The target is a SnoaL-like domain-containing protein.

Target sequence: MPSRREADGAEPESGRQGGDANGEGPGDERDKRGPVALARAYYGALDTGEYDRLRSLLDPGFVQNRPDRTFEGRDRFVAFMRDERPNTDTTHVVERVYPAGPGVAVRGRLLDADGEELFAFVDVFGVEDGRLTALETYAADS

Starting minibinder: MRLRRLTREELDEYVERFLEELLDLNPEKRKLGKRPRAGYLSKIATPEIIRAIARRRGISEDDARIIRKLIRVRLV

Predicted structure:
């Protein structure tokens, strides 16, 4: 099994030089979070009510446009989802994912707590610097 | 007479009115907390029920579909 990578090249000086404790540069987690992973994490955070995680995925200037309203700003959006969202026991079912430049479009269905479809949707996510910057939500008639 | 297309402001006002009519169908549901009440509203806002409310109010079927979509999105 020769594919094992050894980390013997670990930095001999384990202490920090130059005081770079403020903020991590792009880490391995961010390198793995392409647009699709961000969108899936967004749905997971909403469906499980993990609002600190939701906040961490969003740019401070995040904007959502959806059929009934617009949210401008991450703080306002997260506060609404945490405190005002009427039906929180939902499941976003991702059916297909479409590359959209640096972002992604997602076609899916939103299910209620009993697993019945509330509506089908297309979400178009903007992504910059490993964070969601925008969401345009289109809901199907039915 | 022909039904005219509703403006966005009119559609938003009718969303609230339709939500009240859905509650009037089962007034005991007004006693529920916010989230169980939203669950009820999501279930009862079927195409058939929304269409019936729209017909009584002289609202076109096209606008009724828009109102129904707005109601269901608003509840999440």
């Amino acid at each position: 099994m020769p594919s094992r990578r050894e980390a013997d090249g670990a930095e001999p000086e384990s202490g920090r030089q130059g005081g770079d404790a403020n903020g991590e540069g792009p880490g391995d987690e961010r390198d793995k979070r392409g647009p699709v992973a961000l969108a899936r994490a967004y749905y997971g955070a909403l469906d499980t009510g993990e609002y600190d995680r939701l906040r961490s995925l969003l740019d401070p200037g995040f904007v959502q446009n959806r059929p009934d309203r617009t949210f401008e700003g991450r703080d306002r959006f997260v506060a609404f989802m945490r405190d005002e969202r009427p039906n929180t026991d939902t499941t976003h079912v991702v059916e297909r994912v479409y590359p959209a430049g640096p972002g992604v479009a997602v076609r899916g269905r939103l299910l209620d707590a009993d697993g019945e479809e509330l509506f089908a949707f297309v979400d178009v996510f903007g992504v910059e610097d490993g964070r969601l910057t925008a969401l345009e939500t289109y809901a199907a008639d039915s | 007479m022909r039904l005219r297309r509703l403006t966005r402001e009119e559609l938003d006002e009718y969303v609230e009115r339709f939500l009240e009519e859905l509650l009037d169908l089962n007034p005991e549901k007004r006693k529920l907390g916010k989230r169980p009440r939203a669950g009820y509203l999501s279930k009862i806002a079927t195409p058939e029920i929304i269409r019936a409310i729209a017909r009584r109010r002289g609202i076109s079927e096209d606008d009724a579909r828009i109102i129904r979509k707005l109601i269901r999105v608003r509840l999440v």

Every structure here, and every gain, loss or tie in binding, is a computational estimate rather than a measurement.

## Round 1

Problem: Do R35Q and R72K make the binder less sticky toward the target?

Solution: No, it is predicted to be stickier. Binder Gln35 hydrogen-bonds to target Thr88, replacing arginine's bond to the Arg85 backbone. Binder Lys72 still holds target Leu118 but releases Glu117. Neither swap can be credited alone. Only improvements carry forward, so this becomes the parent sequence.

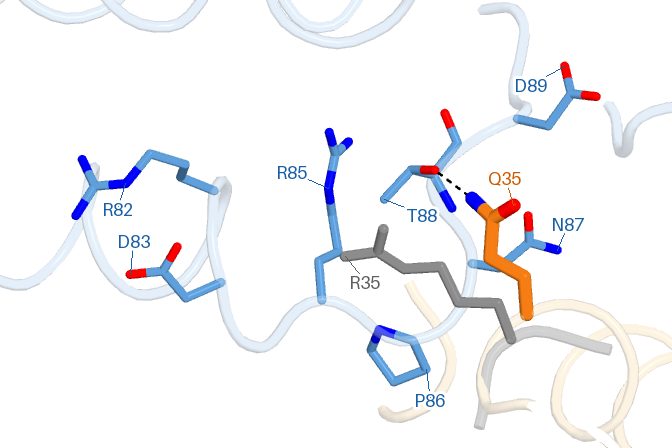
R35Q (old side chain gray, new orange) near target Arg85, Pro86 and Thr88 (blue). Here and below, any dashes link polar atoms that lie close in one sampled model; some don't hold up in repeat predictions, and the text doesn't count them.

## Round 2

Problem: Would S42F with V73I bind more weakly than the parent sequence, or more strongly?

Solution: Much more weakly, the prediction says. Binder Phe42 rests on target Leu118, which serine only grazes, while Ile73 trades target Phe119 for Ala139. Losing that aromatic neighbour may be costly.

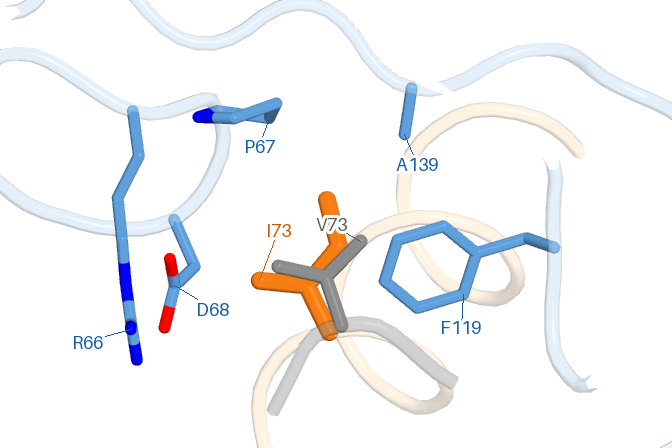
V73I among target Pro67, Phe119 and Ala139.

## Round 3

Problem: Do G39Q and I66Y weaken or strengthen the association?

Solution: They strengthen it in the model, and both are kept. The new side chains only brush the target, but binder Gln35 gains a hydrogen bond to target Asn87, so the benefit may be indirect. Replacing glycine could also steady the helix.

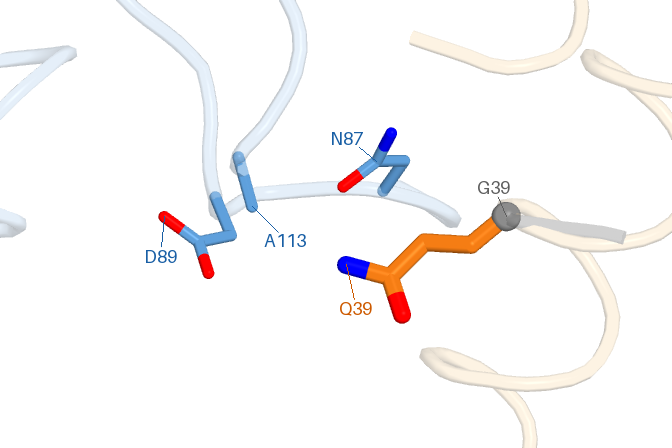
G39Q near target Asn87, Asp89 and Ala113.

## Round 4

Problem: Do R74I and L75Y give the target a stronger partner?

Solution: No, a roughly equivalent one is predicted. Binder Ile74 replaces a salt bridge to target Asp68 with packing, and removes a positive charge from beside target Arg69. Binder Tyr75 adds contact with target Pro86. Gains and losses may cancel.

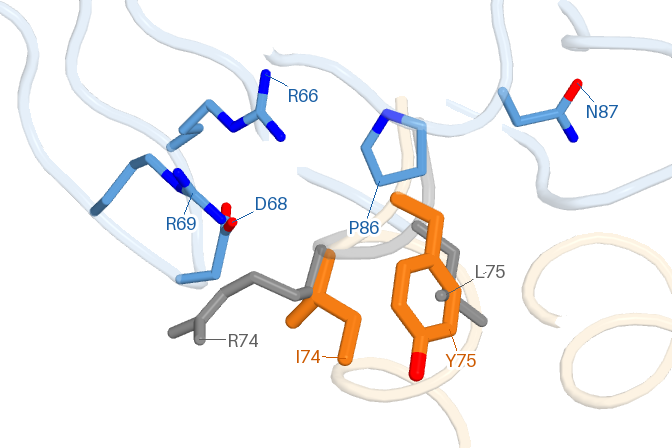
R74I and L75Y near target Asp68, Arg69 and Pro86.

## Round 5

Problem: In the model, do K34H and K43D tighten or loosen the complex?

Solution: They loosen it greatly. Binder His34 loses lysine's hydrogen bond to the target's Asp83 backbone, and Asp43 forfeits salt bridges to target Asp112 and Asp114. That acidic loop probably prefers a positive partner.

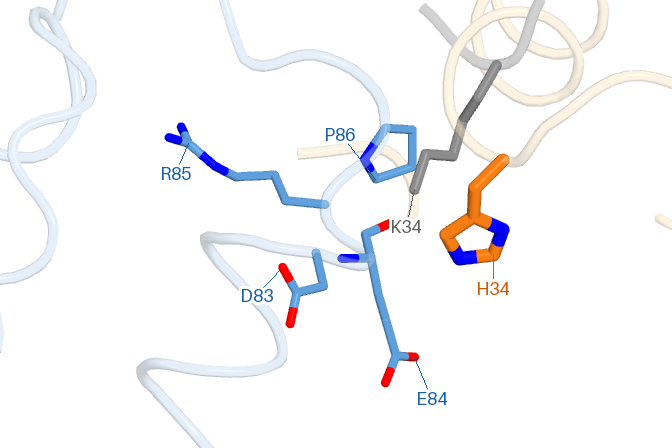
K34H beside target Asp83, Glu84 and Pro86.

## Round 6

Problem: Does D12A with S42A outperform the parent sequence at binding?

Solution: Yes, by prediction, and both swaps carry forward. Neither position touches the target much before or after, so local contacts do not explain it. Elsewhere, binder Arg4 gains a salt bridge to target Asp141, and binder Arg8 a hydrogen bond to target Thr70.

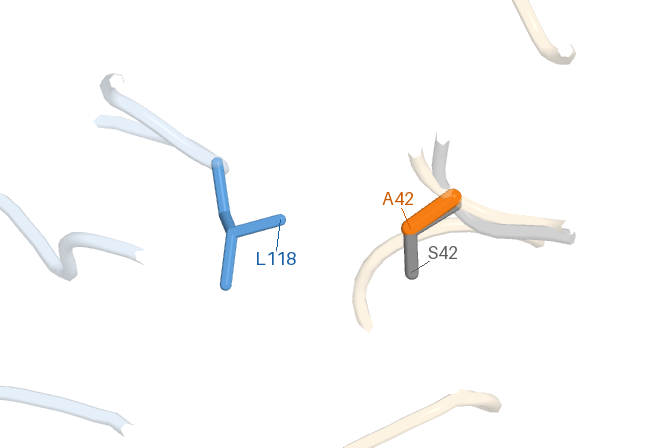
S42A beside target Leu118.

## Round 7

Problem: With R65Q and L75M, does the binder become less sticky?

Solution: Yes, it is computed to be less sticky. Binder Met75 keeps the backbone bond to target Asn87, but Gln65 loses arginine's light contact with target Asp141, and binder Arg4 loses its bridge there. Less positive charge nearby may be responsible.

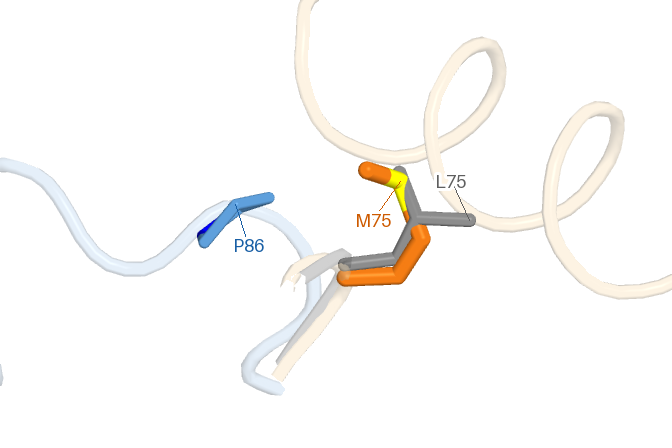
L75M beside target Pro86.

## Round 8

Problem: Would K43Y with R74F bind more weakly or more strongly?

Solution: Far weaker binding is expected. Binder Phe74 gains contact with target Arg69, but uncharged Tyr43 cannot keep the salt bridge to target Asp114. The added packing apparently fails to compensate.

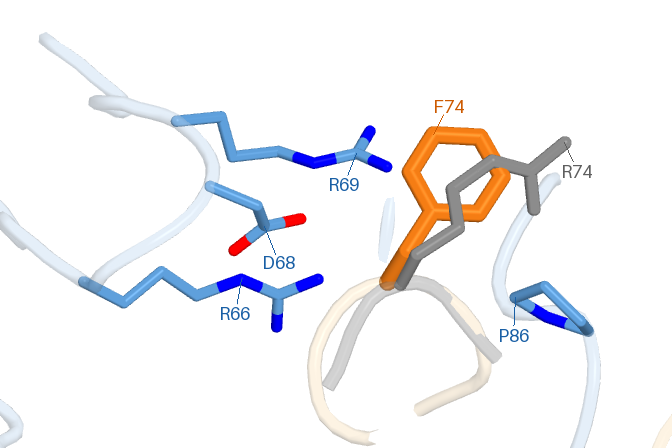
R74F near target Asp68, Arg69 and Pro86.

## Round 9

Problem: Do K69R and V76H weaken or strengthen the association?

Solution: They sharply weaken the modelled association. Binder Arg69 keeps the bridge to target Asp141 but loses the bond to the Ala139 backbone. Binder His76, like valine, meets target Leu110 and Phe119, whose greasy surfaces may suit a polar ring poorly.

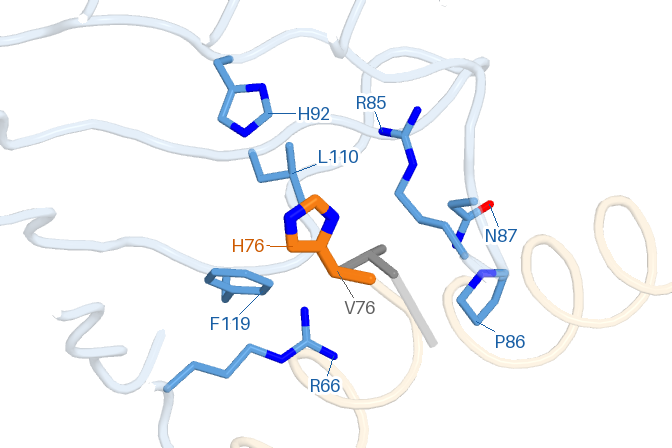
V76H near target Leu110 and Phe119.

## Round 10

Problem: Do K69D and L75F make a stronger partner for the target?

Solution: No, a much weaker one is predicted. Binder Asp69 faces target Asp141, probably turning attraction into repulsion. Binder Phe75 leans on target Pro86 but loses the backbone bond to Asn87, and the binder shifts position.

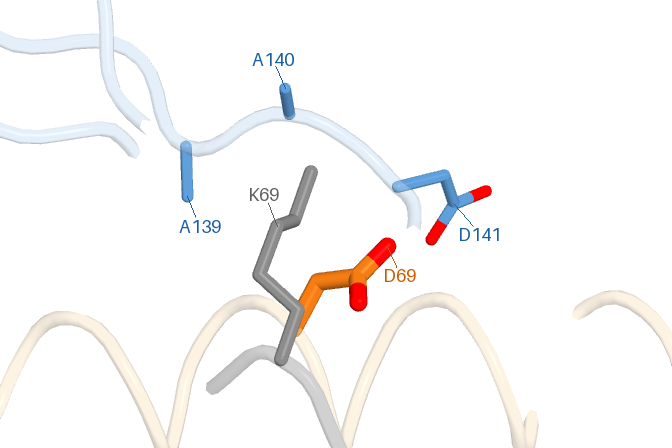
K69D beside target Ala139, Ala140 and Asp141.

## Round 11

Problem: Do K69Q and V76R tighten or loosen the modelled complex?

Solution: They loosen it markedly. Neutral binder Gln69 loses the bridge to target Asp141. Binder Arg76 leaves target Leu110 and reaches His92 and Asp123, but those polar bonds may not repay placing a charge among hydrophobic residues.

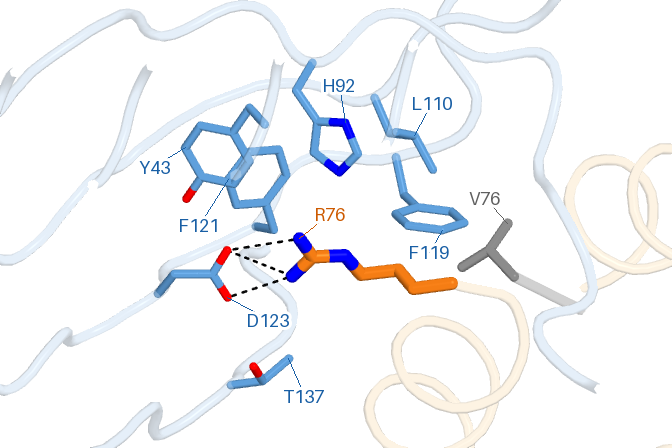
V76R among target His92, Phe119 and Asp123.

## Round 12

Problem: Does K43Q with V73L outperform the parent sequence?

Solution: No, predicted binding falls far short. Binder Gln43 gives up the bridge to target Asp114. Binder Leu73 keeps valine's neighbours and adds target Thr137, so the lost charge is a plausible cause, though extra bulk may contribute.

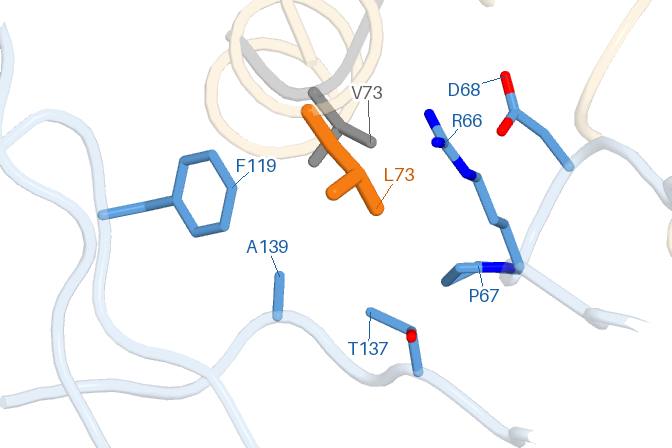
V73L among target Arg66, Phe119 and Thr137.

## Round 13

Problem: Do R8H and V73F leave the binder less sticky?

Solution: Yes, in the prediction. Binder His8 trades a hydrogen bond to target Thr70 for one to the Pro67 backbone. Binder Phe73 touches more of the target, yet binder Arg68 releases target Ser142. The larger ring may disturb the helix's seating.

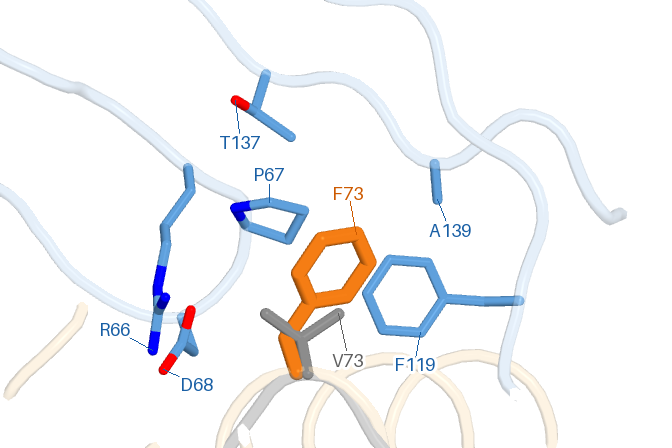
V73F among target Pro67, Phe119 and Ala139.

## Round 14

Problem: Would Q39N with V76Q bind more weakly or more strongly?

Solution: Much more weakly, as modelled. The shorter binder Asn39 loses already faint contacts. Binder Gln76 stays against target Phe119 but leaves Leu110, again suggesting that this spot prefers a nonpolar side chain.

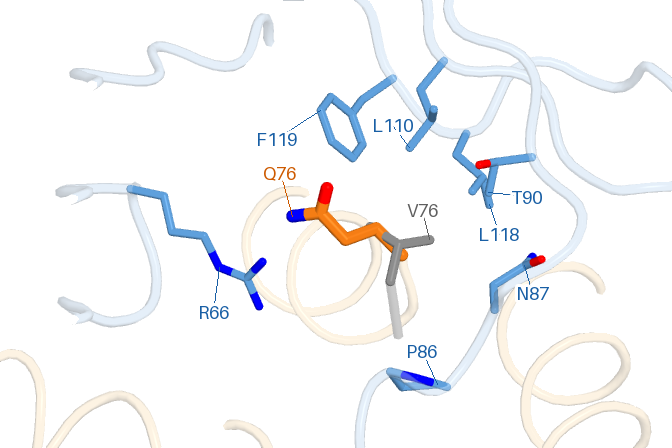
V76Q near target Asn87, Leu110 and Phe119.

## Round 15

Problem: Do R8L and K69I weaken or strengthen the association?

Solution: They are predicted to weaken it greatly. Binder Leu8 loses contact with target Arg69 and Thr70. Binder Ile69 still lies along target Ala139 to Asp141, but without lysine's hydrogen bond or salt bridge. Packing alone seems insufficient.

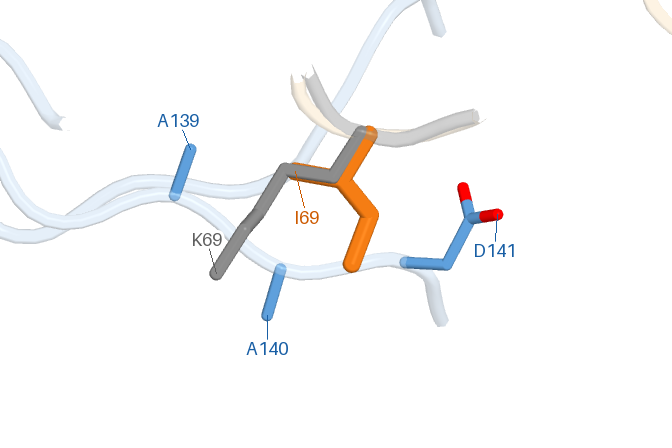
K69I beside target Ala139, Ala140 and Asp141.

## Round 16

Problem: Do R8K and Q39Y offer the target a stronger partner?

Solution: No, computed binding is about equal. Binder Lys8 keeps the bond to target Thr70 and adds others, including one to Asn65. Binder Tyr39 hydrogen-bonds to target Asp114. The contacts do not explain the tie.

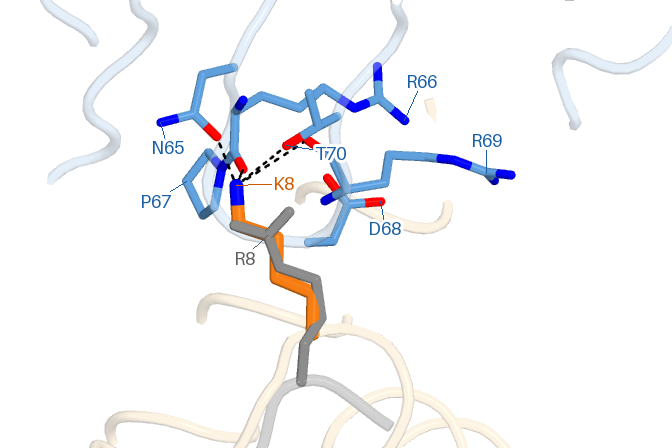
R8K near target Asn65, Arg69 and Thr70.

## Round 17

Problem: In the model, do Y66A and R68Y tighten or loosen the complex?

Solution: They loosen it severely. Binder Ala66 gives up only a glancing contact with target Asp141, whereas Tyr68 loses arginine's hydrogen bonds to target Ser142, probably the greater cost.

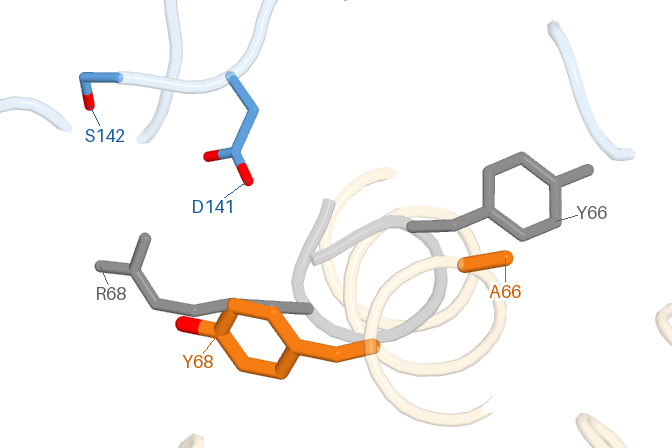
R68Y and Y66A near target Asp141 and Ser142.

## Round 18

Problem: Does R8K with R74I outperform the parent sequence at binding?

Solution: No, it is predicted to underperform. Binder Lys8 repeats its round 16 contacts, and Ile74 settles against target Asp68, which arginine only skims. Each swap appears earlier in a neutral pair, and the contacts leave this decline unexplained.

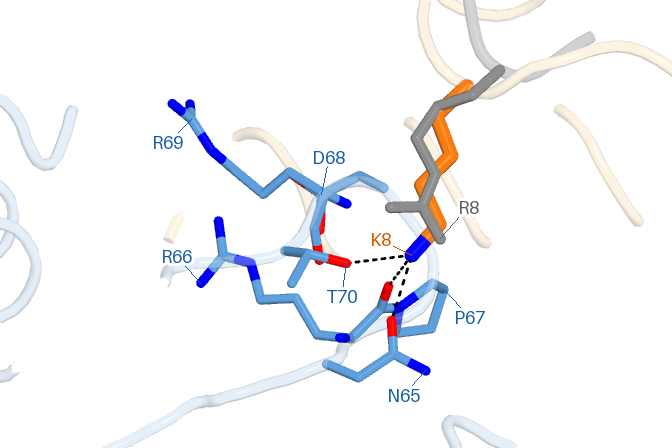
R8K near target Asn65, Asp68 and Thr70.

## Round 19

Problem: With A38M and R68Y, does the binder become less sticky?

Solution: Yes, far less, by prediction. The bulkier binder Met38 keeps target Pro86 but loses Asn87, and binder Lys34 loses its hold on that stretch. Binder Tyr68 again misses target Ser142. Either swap could be responsible.

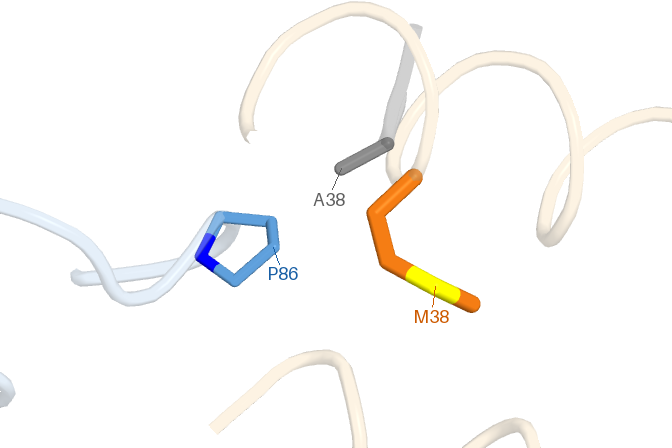
A38M beside target Pro86, with the old binder laid onto the new pose.

## What the target wants

The best design comes from round 6 and carries D12A, R35Q, G39Q, S42A, I66Y and R72K. It is predicted to bind far better than the start, with a confidently modelled interface.

Final sequence: MRLRRLTREELAEYVERFLEELLDLNPEKRKLGKQPRAQYLAKIATPEIIRAIARRRGISEDDARYIRKLIKVRLV

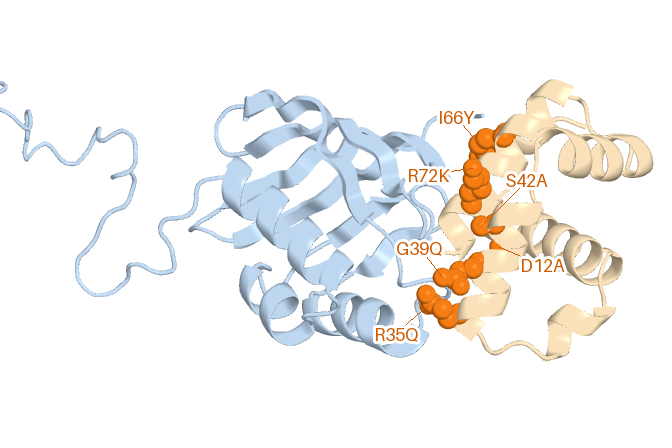
The final complex, with the target pale blue, the binder pale orange and side chains that differ from the start as orange spheres.

Because swaps come in pairs, the preferences of single positions are inferences. The predictions favor compact hydrophobic side chains at the binder's end: Val73 against target Arg66, Pro67 and Phe119, and Val76 against target Leu110 and Phe119. Nearby, binder Leu70 rests on target Pro67, and binder Leu75 bonds through its backbone to target Asn87.

Around this patch they favor positive side chains. Binder Lys43 pairs with target Asp114, and binder Lys69 and Arg4 with target Asp141, while binder Arg68 and Arg8 hydrogen-bond to target Ser142 and Thr70, respectively. Along target Asp83 to Thr88, they favor the hydrogen bonds of binder Lys34 and Gln35 beside a small Ala38.

The predictions argue against enlarging binder Val73, making Val76 polar, removing the positive charge at 43 or 68, or replacing Lys69, even with arginine. Extra contacts alone do not ensure better predicted binding.